Student: The target is a DUF559 domain-containing protein: MQNNPFAREMRSDPTPAEREFWTLLLPFRENGWHIRRQAPIGSFVVDFVCKRIGVIFEIDGETHYIDGAAEKDAARTAYLASRGYRVVRFTNDEVLRESDGVYWELMDLFGDPAEGWAVPENWQK

The starting nanobody, numbered sequentially along its chain, is: QVQLQESGGGLVQAGGSLRLSCAVSGITSRIQYMYWYRQAPGKQRELVAIINERGNTRYADSAKGRFTISRDNTKNTVYLQMDNLKPEDTAVYYCNARTYTYRYWGQGTQVTVSS

Structure prediction before any mutation:
């Protein structure tokens, strides 16, 4: 069995924003959504992935700009898209300071956990 | 050059209505979410409402039943219909447009509700 040393290393030392995002995911994970941290996809290691709906979340701790991040990671994003994943990016500040908006985007993707589990109808189209 | 322009704010008496608009220009990507936020003087900015590309909406508890968010995807415009306004709704209202990768903010429009 081949271990991915980058995945192991990153899982042992999450940033504050990655810890907060994992906490924001808790109601959805308790509703049965399977989300992996520091998951290898091809040659890349992604911060979070839900394979069931093909979504990768990236918490961008390396830039302090919202503008321009896509050009920096365009090849990575294009590769992940070719594998059936859309990449949703949040900055550290969005997760730590604007978490209500982040949580509402998560509810749009996964459904409101207070209303029980169900894939929202708009995801099946 | 992406620009968000809010309009429709102003002074209104309690119990009245206003309709805010926010037009987005200069964007070539699909806009996944459009938001309204508000910030009263001396307070933290708070989320009011969100609408996704398909028209599904969510509201903060303070807005439920009184405010309605809607969007016109052909004009890249989001609206906030505010009914039964209260003095505590007084704030600068900001629109926000989000693609999966980027978030863009407007400059805000003042709403003042007099008692």
């Amino acid at each position: 069995m081949q271990n991915n040393p980058f995945a192991r290393e990153m899982r042992s030392d999450p940033t504050p924003a990655e810890r907060e995002f994992w906490t924001l995911l808790l109601p959805f994970r308790e509703n049965g959504w399977h989300i992996r941290r520091q998951a290898p996809i091809g040659s890349f290691v992604v911060d979070f992935v839900c394979k069931r709906i093909g979504v990768i979340f990236e918490i961008d701790g390396e830039t302090h700009y919202i503008d321009g991040a896509a050009e920096k990671d365009a090849a990575r994003t294009a590769y992940l898209a070719s594998r059936g994943y859309r990449v949703v990016r949040f900055t550290n500040d969005e997760v730590l300071r604007e978490s209500d908006g982040v949580y509402w985007e998560l509810m749009d993707l996964f459904g409101d956990p207070a209303e029980g589990w169900a894939v929202p109808e708009n995801w099946q189209k | 050059q992406v620009q968000l322009q809010e309009s429709g704010g102003g002074l209104v008496q309690a119990g009245g209505s206003l309709r805010l608009s926010c037009a987005v220009s200069g964007i070539t990507s699909r806009i996944q979410y459009m938001y309204w936020y508000r910030q009263a003087p001396g307070k933290q900015r708070e989320l009011v409402a969100i609408i996704n590309e398909r028209g599904n909406t969510r509201y903060a508890d303070s807005a439920k039943g009184r405010f309605t968010i809607s969007r016109d995807n052909t004009k890249n415009t989001v609206y906030l219909q505010m009914d039964n306004l209260k003095p505590e709704d007084t704030a600068v209202y900001y629109c926000n447009a989000r693609t999966y990768t980027y978030r863009y903010w407007g400059q805000g429009t003042q709403v003042t509700v007099s008692s």

All structures and binding effects here are computed estimates, untested by experiment.

What does N56H do in the binder's CDR2?

Tutor: N56 has no steady target contact, and the prediction is essentially unchanged. Histidine finds no lasting partner either, which probably explains the tie. The starting design remains the incumbent, our best so far.

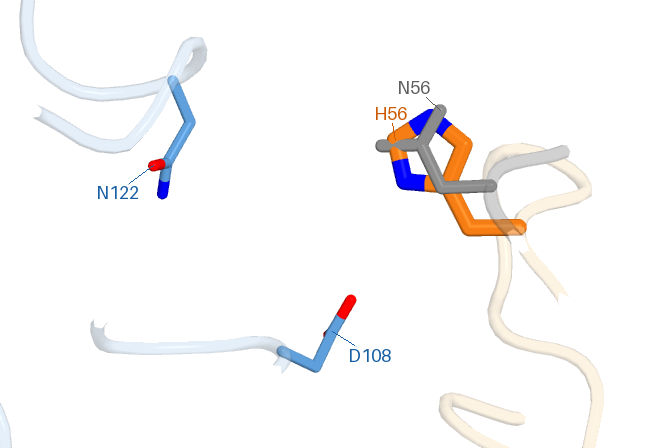
N56H near target D108 and N122, with the old side chain gray, the new one orange and target residues blue. Only one of the repeated predictions is pictured each time, with dashes for its possible hydrogen bonds; only those that persist from model to model count as bonds in the text.

Student: What about R58A in CDR2 together with R103W in CDR3?

Tutor: R58 rests on target W104 and M107 and forms a salt bridge with D112, while binder R103 pairs with target E94. The double mutant is predicted to bind far worse and has no reliable pose. Losing both charge pairs may be why, but we cannot divide the blame.

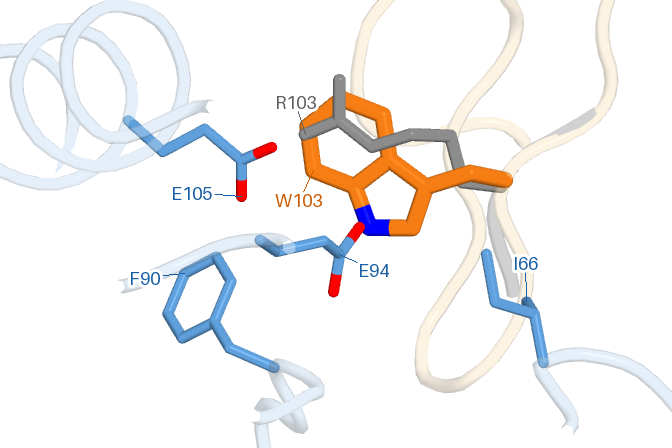
R103W laid onto the earlier pose, with target I66, F90, E94 and E105.

Student: And R54S with Y59F, both in CDR2?

Tutor: R54 touches target N122, and Y59 only grazes target W104. The pair comes out about level. Serine loses the contact and phenylalanine still grazes, so neither original side chain seems essential here.

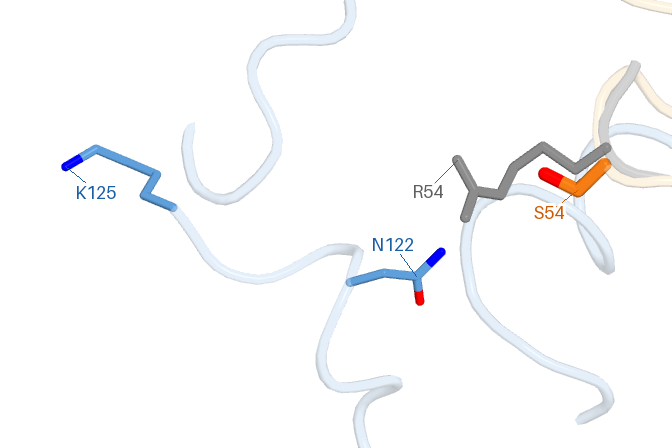
R54S beside target N122 and K125.

Student: Does Y104F in the binder's CDR3 matter?

Tutor: This tyrosine makes no consistent target contact, and the mutation is computed to be neutral. Phenylalanine makes none either, so the hydroxyl appears dispensable.

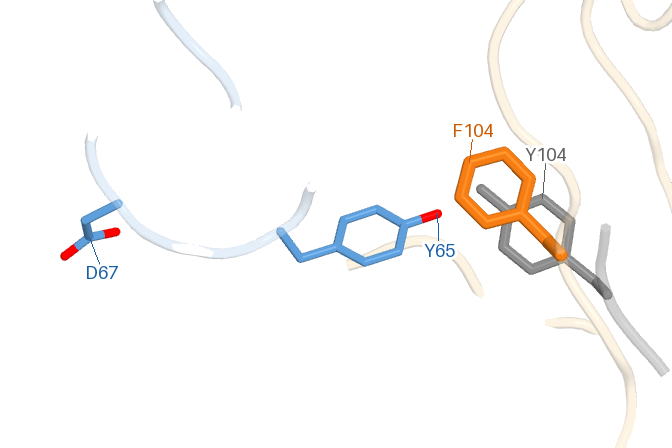
Binder Y104F near target Y65 and D67.

Student: What happens with R58Q alone?

Tutor: It replaces the arginine that reaches target W104, M107 and D112, and comes out behind in the prediction. No dependable pose emerges. Glutamine plausibly offers neither the charge for D112 nor a broad enough face for the tryptophan.

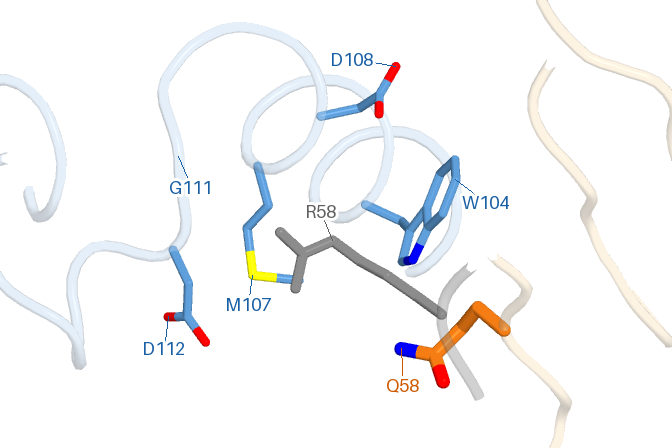
R58Q with target W104, M107, D108, G111 and D112.

Student: How does Y33E fare in CDR1?

Tutor: Y33 lies against E105 and D108 on a target helix and hydrogen-bonds to D108. Glutamate is computed to be strongly unfavorable, leaving the pose uncertain. It probably suffers both from losing the ring and from putting negative charge beside two acids.

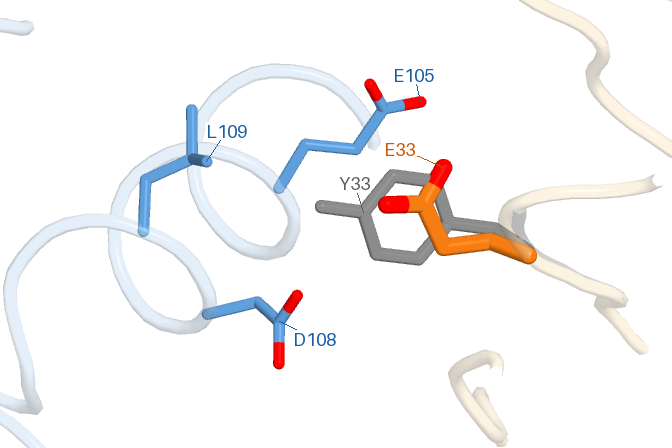
Y33E laid onto the earlier pose, with target E105, D108 and L109.

Student: What about R103K?

Tutor: R103 packs against target E94 and forms a salt bridge with it. Lysine is predicted to bind better, so this becomes the incumbent. The bridge survives, and binder W105 now meets target E98. The slimmer side chain may let its neighbors settle closer while supplying the same charge.

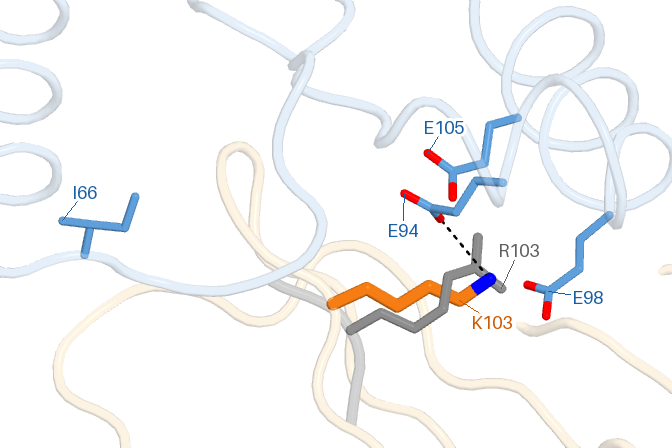
R103K with target I66, E94, E98 and E105.

Student: And Y102N, next door in CDR3?

Tutor: In the incumbent, Y102 leans on target Y65. The mutant comes out behind in the prediction. Asparagine holds no steady contact, and binder L47, R58 and W105 lose contacts with target D100, D112 and E98, respectively. The ring may help steady this particular pose.

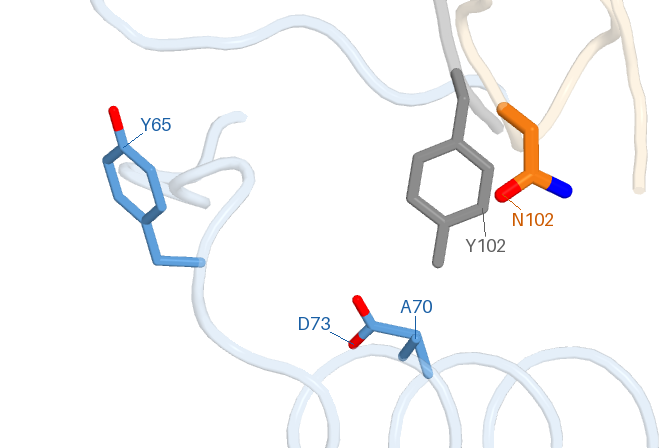
Y102N with target Y65, A70 and D73.

Student: What does Y33F do?

Tutor: It removes the hydroxyl that bonds to target D108, and is predicted to bind worse. The ring still lies on target E105 and D108, but the hydrogen bond disappears, as does binder W105's contact with target E98. That suggests packing alone is not enough here.

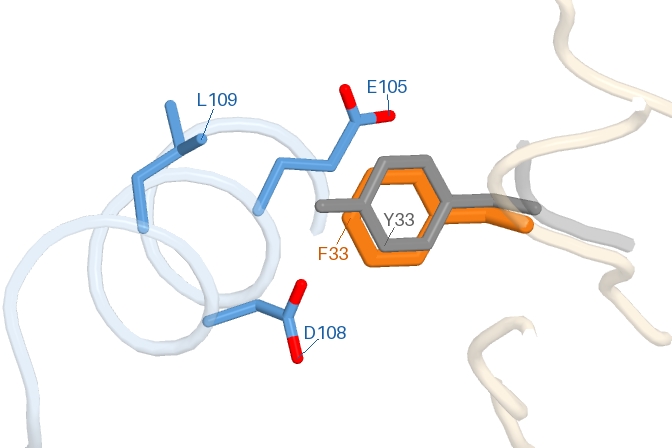
Y33F with target E105, D108 and L109.

Student: How about R98S in CDR3?

Tutor: R98 bridges target E94 and E105, touches F90 and hydrogen-bonds to the backbone of R89. Serine falls far behind in the prediction, with no trustworthy pose. It is presumably too short, and lacks the charge, to tie those sites together.

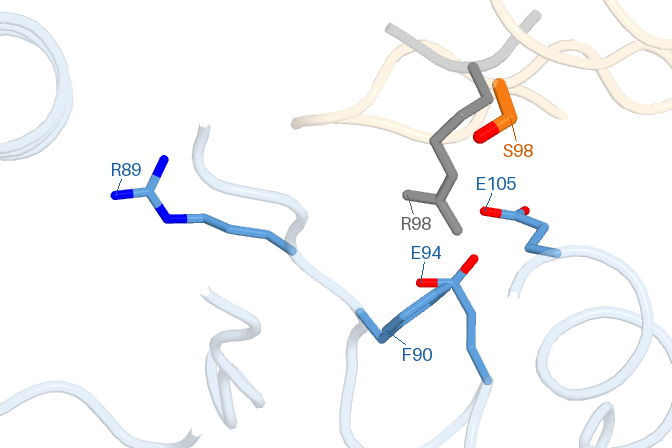
R98S with target R89, F90, E94 and E105.

Student: Suppose R58Y and R98K come together?

Tutor: R58 holds target W104, M107 and D112, and R98 has the contacts just described. The pair is computed to be favorable and becomes the incumbent. The pose shifts: Y58 lies across target D100, G101 and W104, while K98 keeps the bonds to target R89 and E105.

Binder Y33 gains target W104, and framework residues Y37 and Q44 reach target E94 and R97. Binder L47 loses its packing, and Y100 its hydrogen bond to target R86. An aromatic face with a retained positive charge may suit this arrangement, but neither mutation can take sole credit.

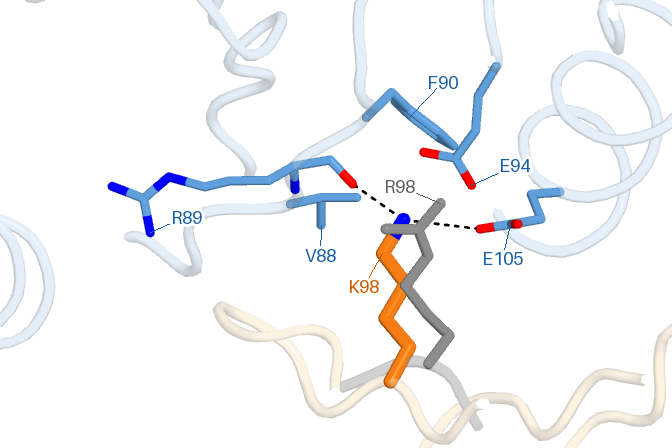
R98K with target V88, R89, F90, E94 and E105.

Student: Then what does Y58I do?

Tutor: Y58 covers target D100, G101 and W104, and isoleucine is predicted to bind much worse. It touches only W104. Binder K98 and Y100 regain bonds, but Y35, Y37 and Q44 lose contacts. A branched side chain probably cannot cover the helix surface around glycine as a flat ring does.

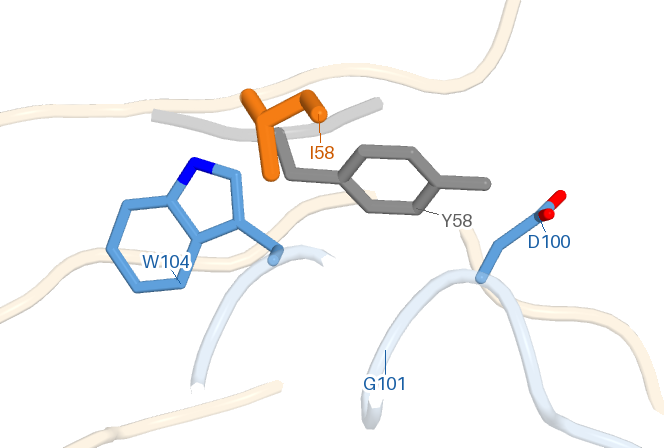
Y58I with target D100, G101 and W104.

Student: What about Y100W in the binder's CDR3?

Tutor: Y100 rests against R86 on a target strand. Tryptophan comes out even in the prediction. It keeps that contact and adds target L109, so extra bulk apparently earns little.

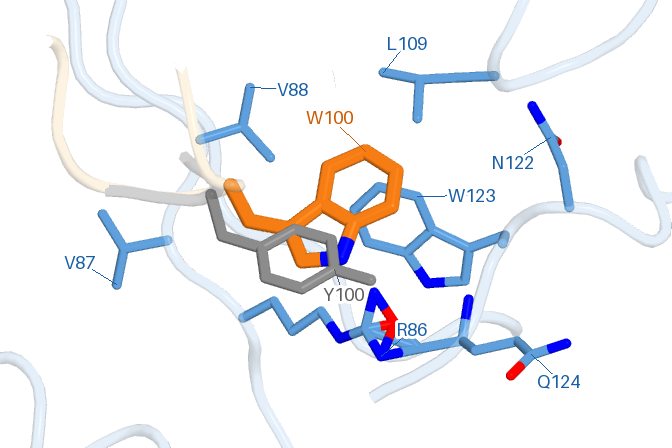
Y100W with target R86, V87, V88, L109, N122, W123 and Q124.

Student: And Y100T?

Tutor: Replacing the same ring on target R86 with threonine is computed to be unfavorable. Threonine still touches R86 and makes a backbone hydrogen bond with target R89, so the contacts do not readily explain the drop. A small neutral group may simply offer the arginine less.

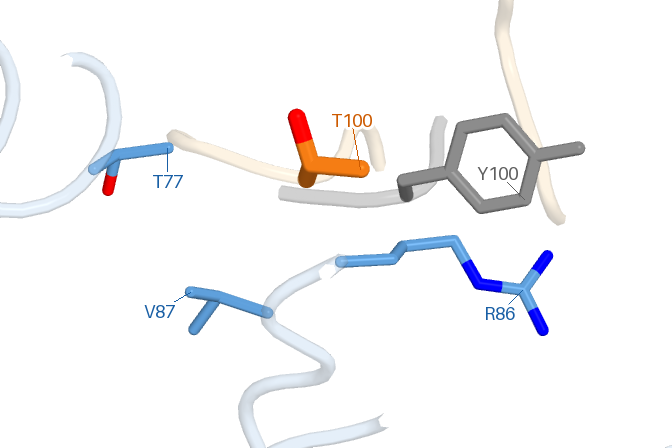
Y100T with target T77, R86 and V87.

Student: How does Y58F compare?

Tutor: The tyrosine spans target D100, G101 and W104, and removing its hydroxyl leaves predicted binding about the same. Phenylalanine covers the same residues. Given the isoleucine result, the ring seems to be what counts.

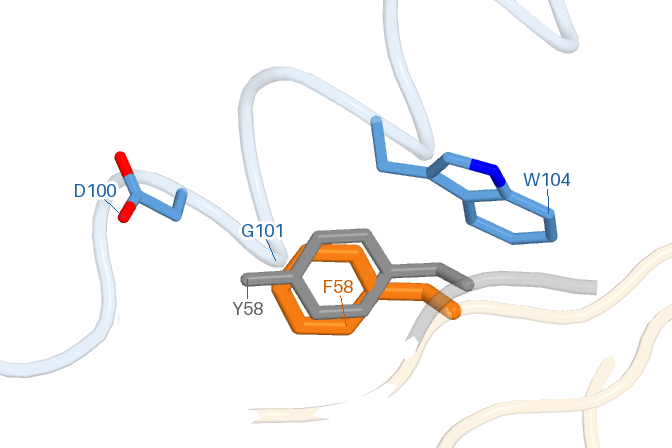
Y58F with target D100, G101 and W104.

Student: What happens with Y100D?

Tutor: This again replaces the ring resting on target R86. It comes out ahead in the prediction and becomes the incumbent. Aspartate forms a salt bridge with R86, touches target V88 and pairs backbone to backbone with R89. Binder Y37 moves from target E94 to E98, while Y35 and Q44 lose some packing. Charge pairing likely supplies what threonine could not.

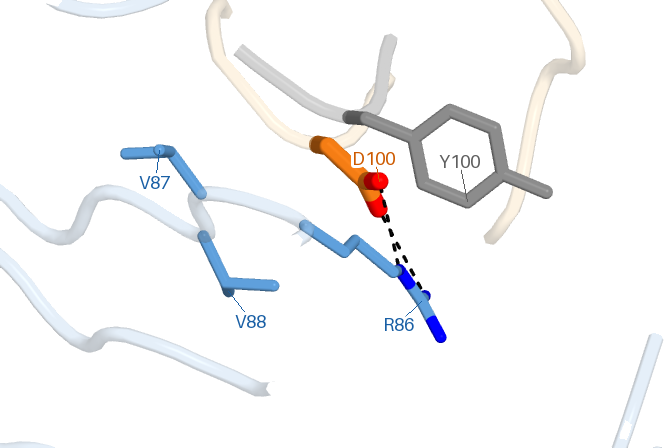
Y100D with target R86, V87 and V88.

Student: What about Y35Q in CDR1?

Tutor: Y35 hydrogen-bonds to target E105. Glutamine is predicted to bind far worse, and no convincing pose is found. It can donate hydrogen bonds too, so tyrosine's reach and rigidity probably matter.

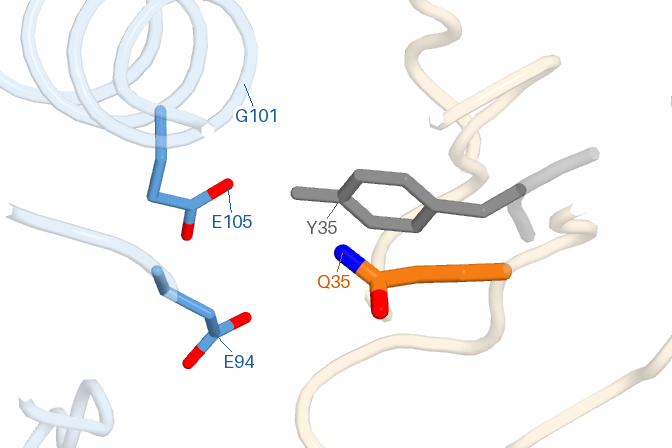
Y35Q with target E94, G101 and E105.

Student: And Y102Q?

Tutor: By now Y102 only brushes target Y65. The mutation is computed to be neutral, and glutamine has no lasting contact. Unlike in the asparagine round, there seems to be little packing left to lose.

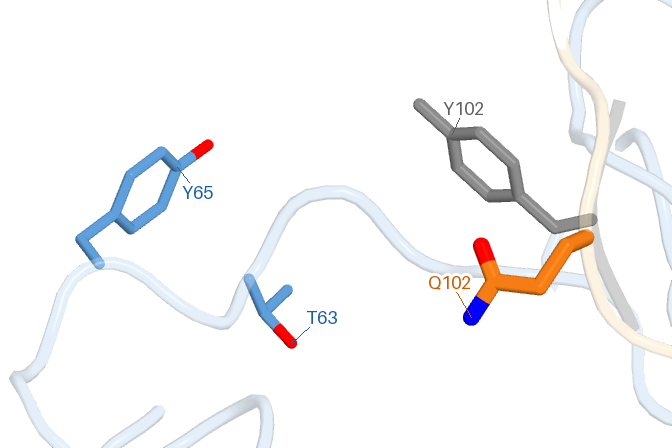
Y102Q with target T63 and Y65.

Student: How does I50K fare in CDR2?

Tutor: I50 sits on target G101 and W104. Lysine is computed to be strongly unfavorable, although it keeps that packing, bonds to the G101 backbone and forms a salt bridge with target E105. Binder D100 loses its bridge to target R86, and binder R30 approaches that like-charged arginine. Fitting a charge into this snug spot may displace the rest of the interface.

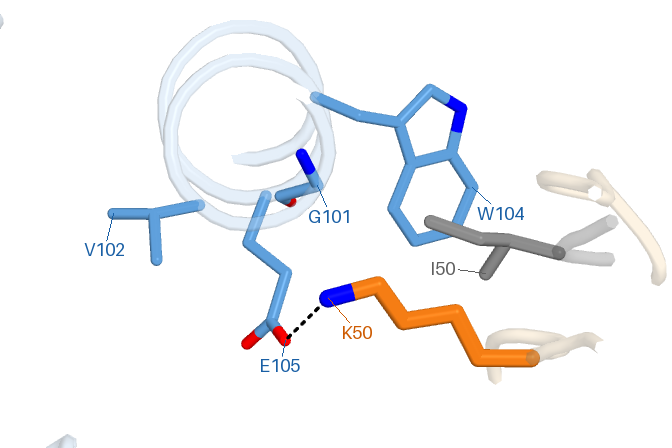
I50K with target G101, V102, W104 and E105.

Student: Which design is best overall?

Tutor: The incumbent carrying R58Y, R98K, Y100D and R103K. It is predicted to bind far better than the start, with a confidently modeled interface: QVQLQESGGGLVQAGGSLRLSCAVSGITSRIQYMYWYRQAPGKQRELVAIINERGNTYYADSAKGRFTISRDNTKNTVYLQMDNLKPEDTAVYYCNAKTDTYKYWGQGTQVTVSS

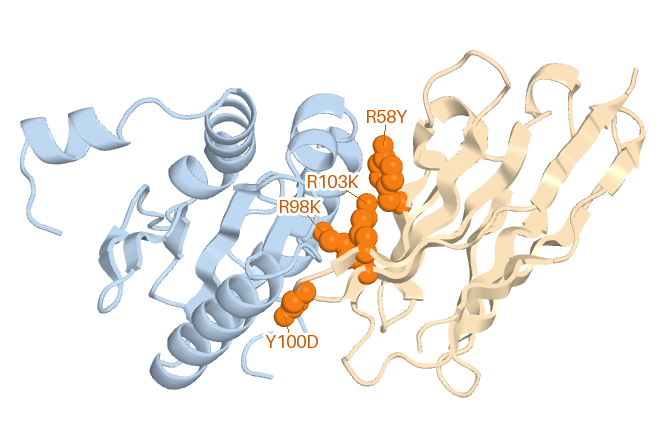
The final complex, with the target pale blue, the binder pale orange and mutated side chains as orange spheres.

Student: So what does this target want from a binder?

Tutor: The predictions favor positive charges facing its acids: binder K98 pairs with target E94 and E105, and K103 and framework R45 with E98, with K103 also reaching E94. Target R86 is best met by aspartate at binder position 100, whose backbone pairs with the target strand.

Around target G101 and W104, they favor nonpolar I50 and an aromatic ring, tyrosine or phenylalanine, at binder position 58. Binder positions 33 and 35 want tyrosines, hydrogen-bonding to target D108 and E105. Binder positions 54, 56, 59 and 104 tolerate the substitutions tried, while 102 seems to depend on the pose.

Avoid an acid or a missing hydroxyl at binder position 33, glutamine at 35, lysine at 50, isoleucine or glutamine at 58, and small neutral residues at 98 or 100. In these predictions, a new salt bridge pays only when the rest of the interface can accommodate it.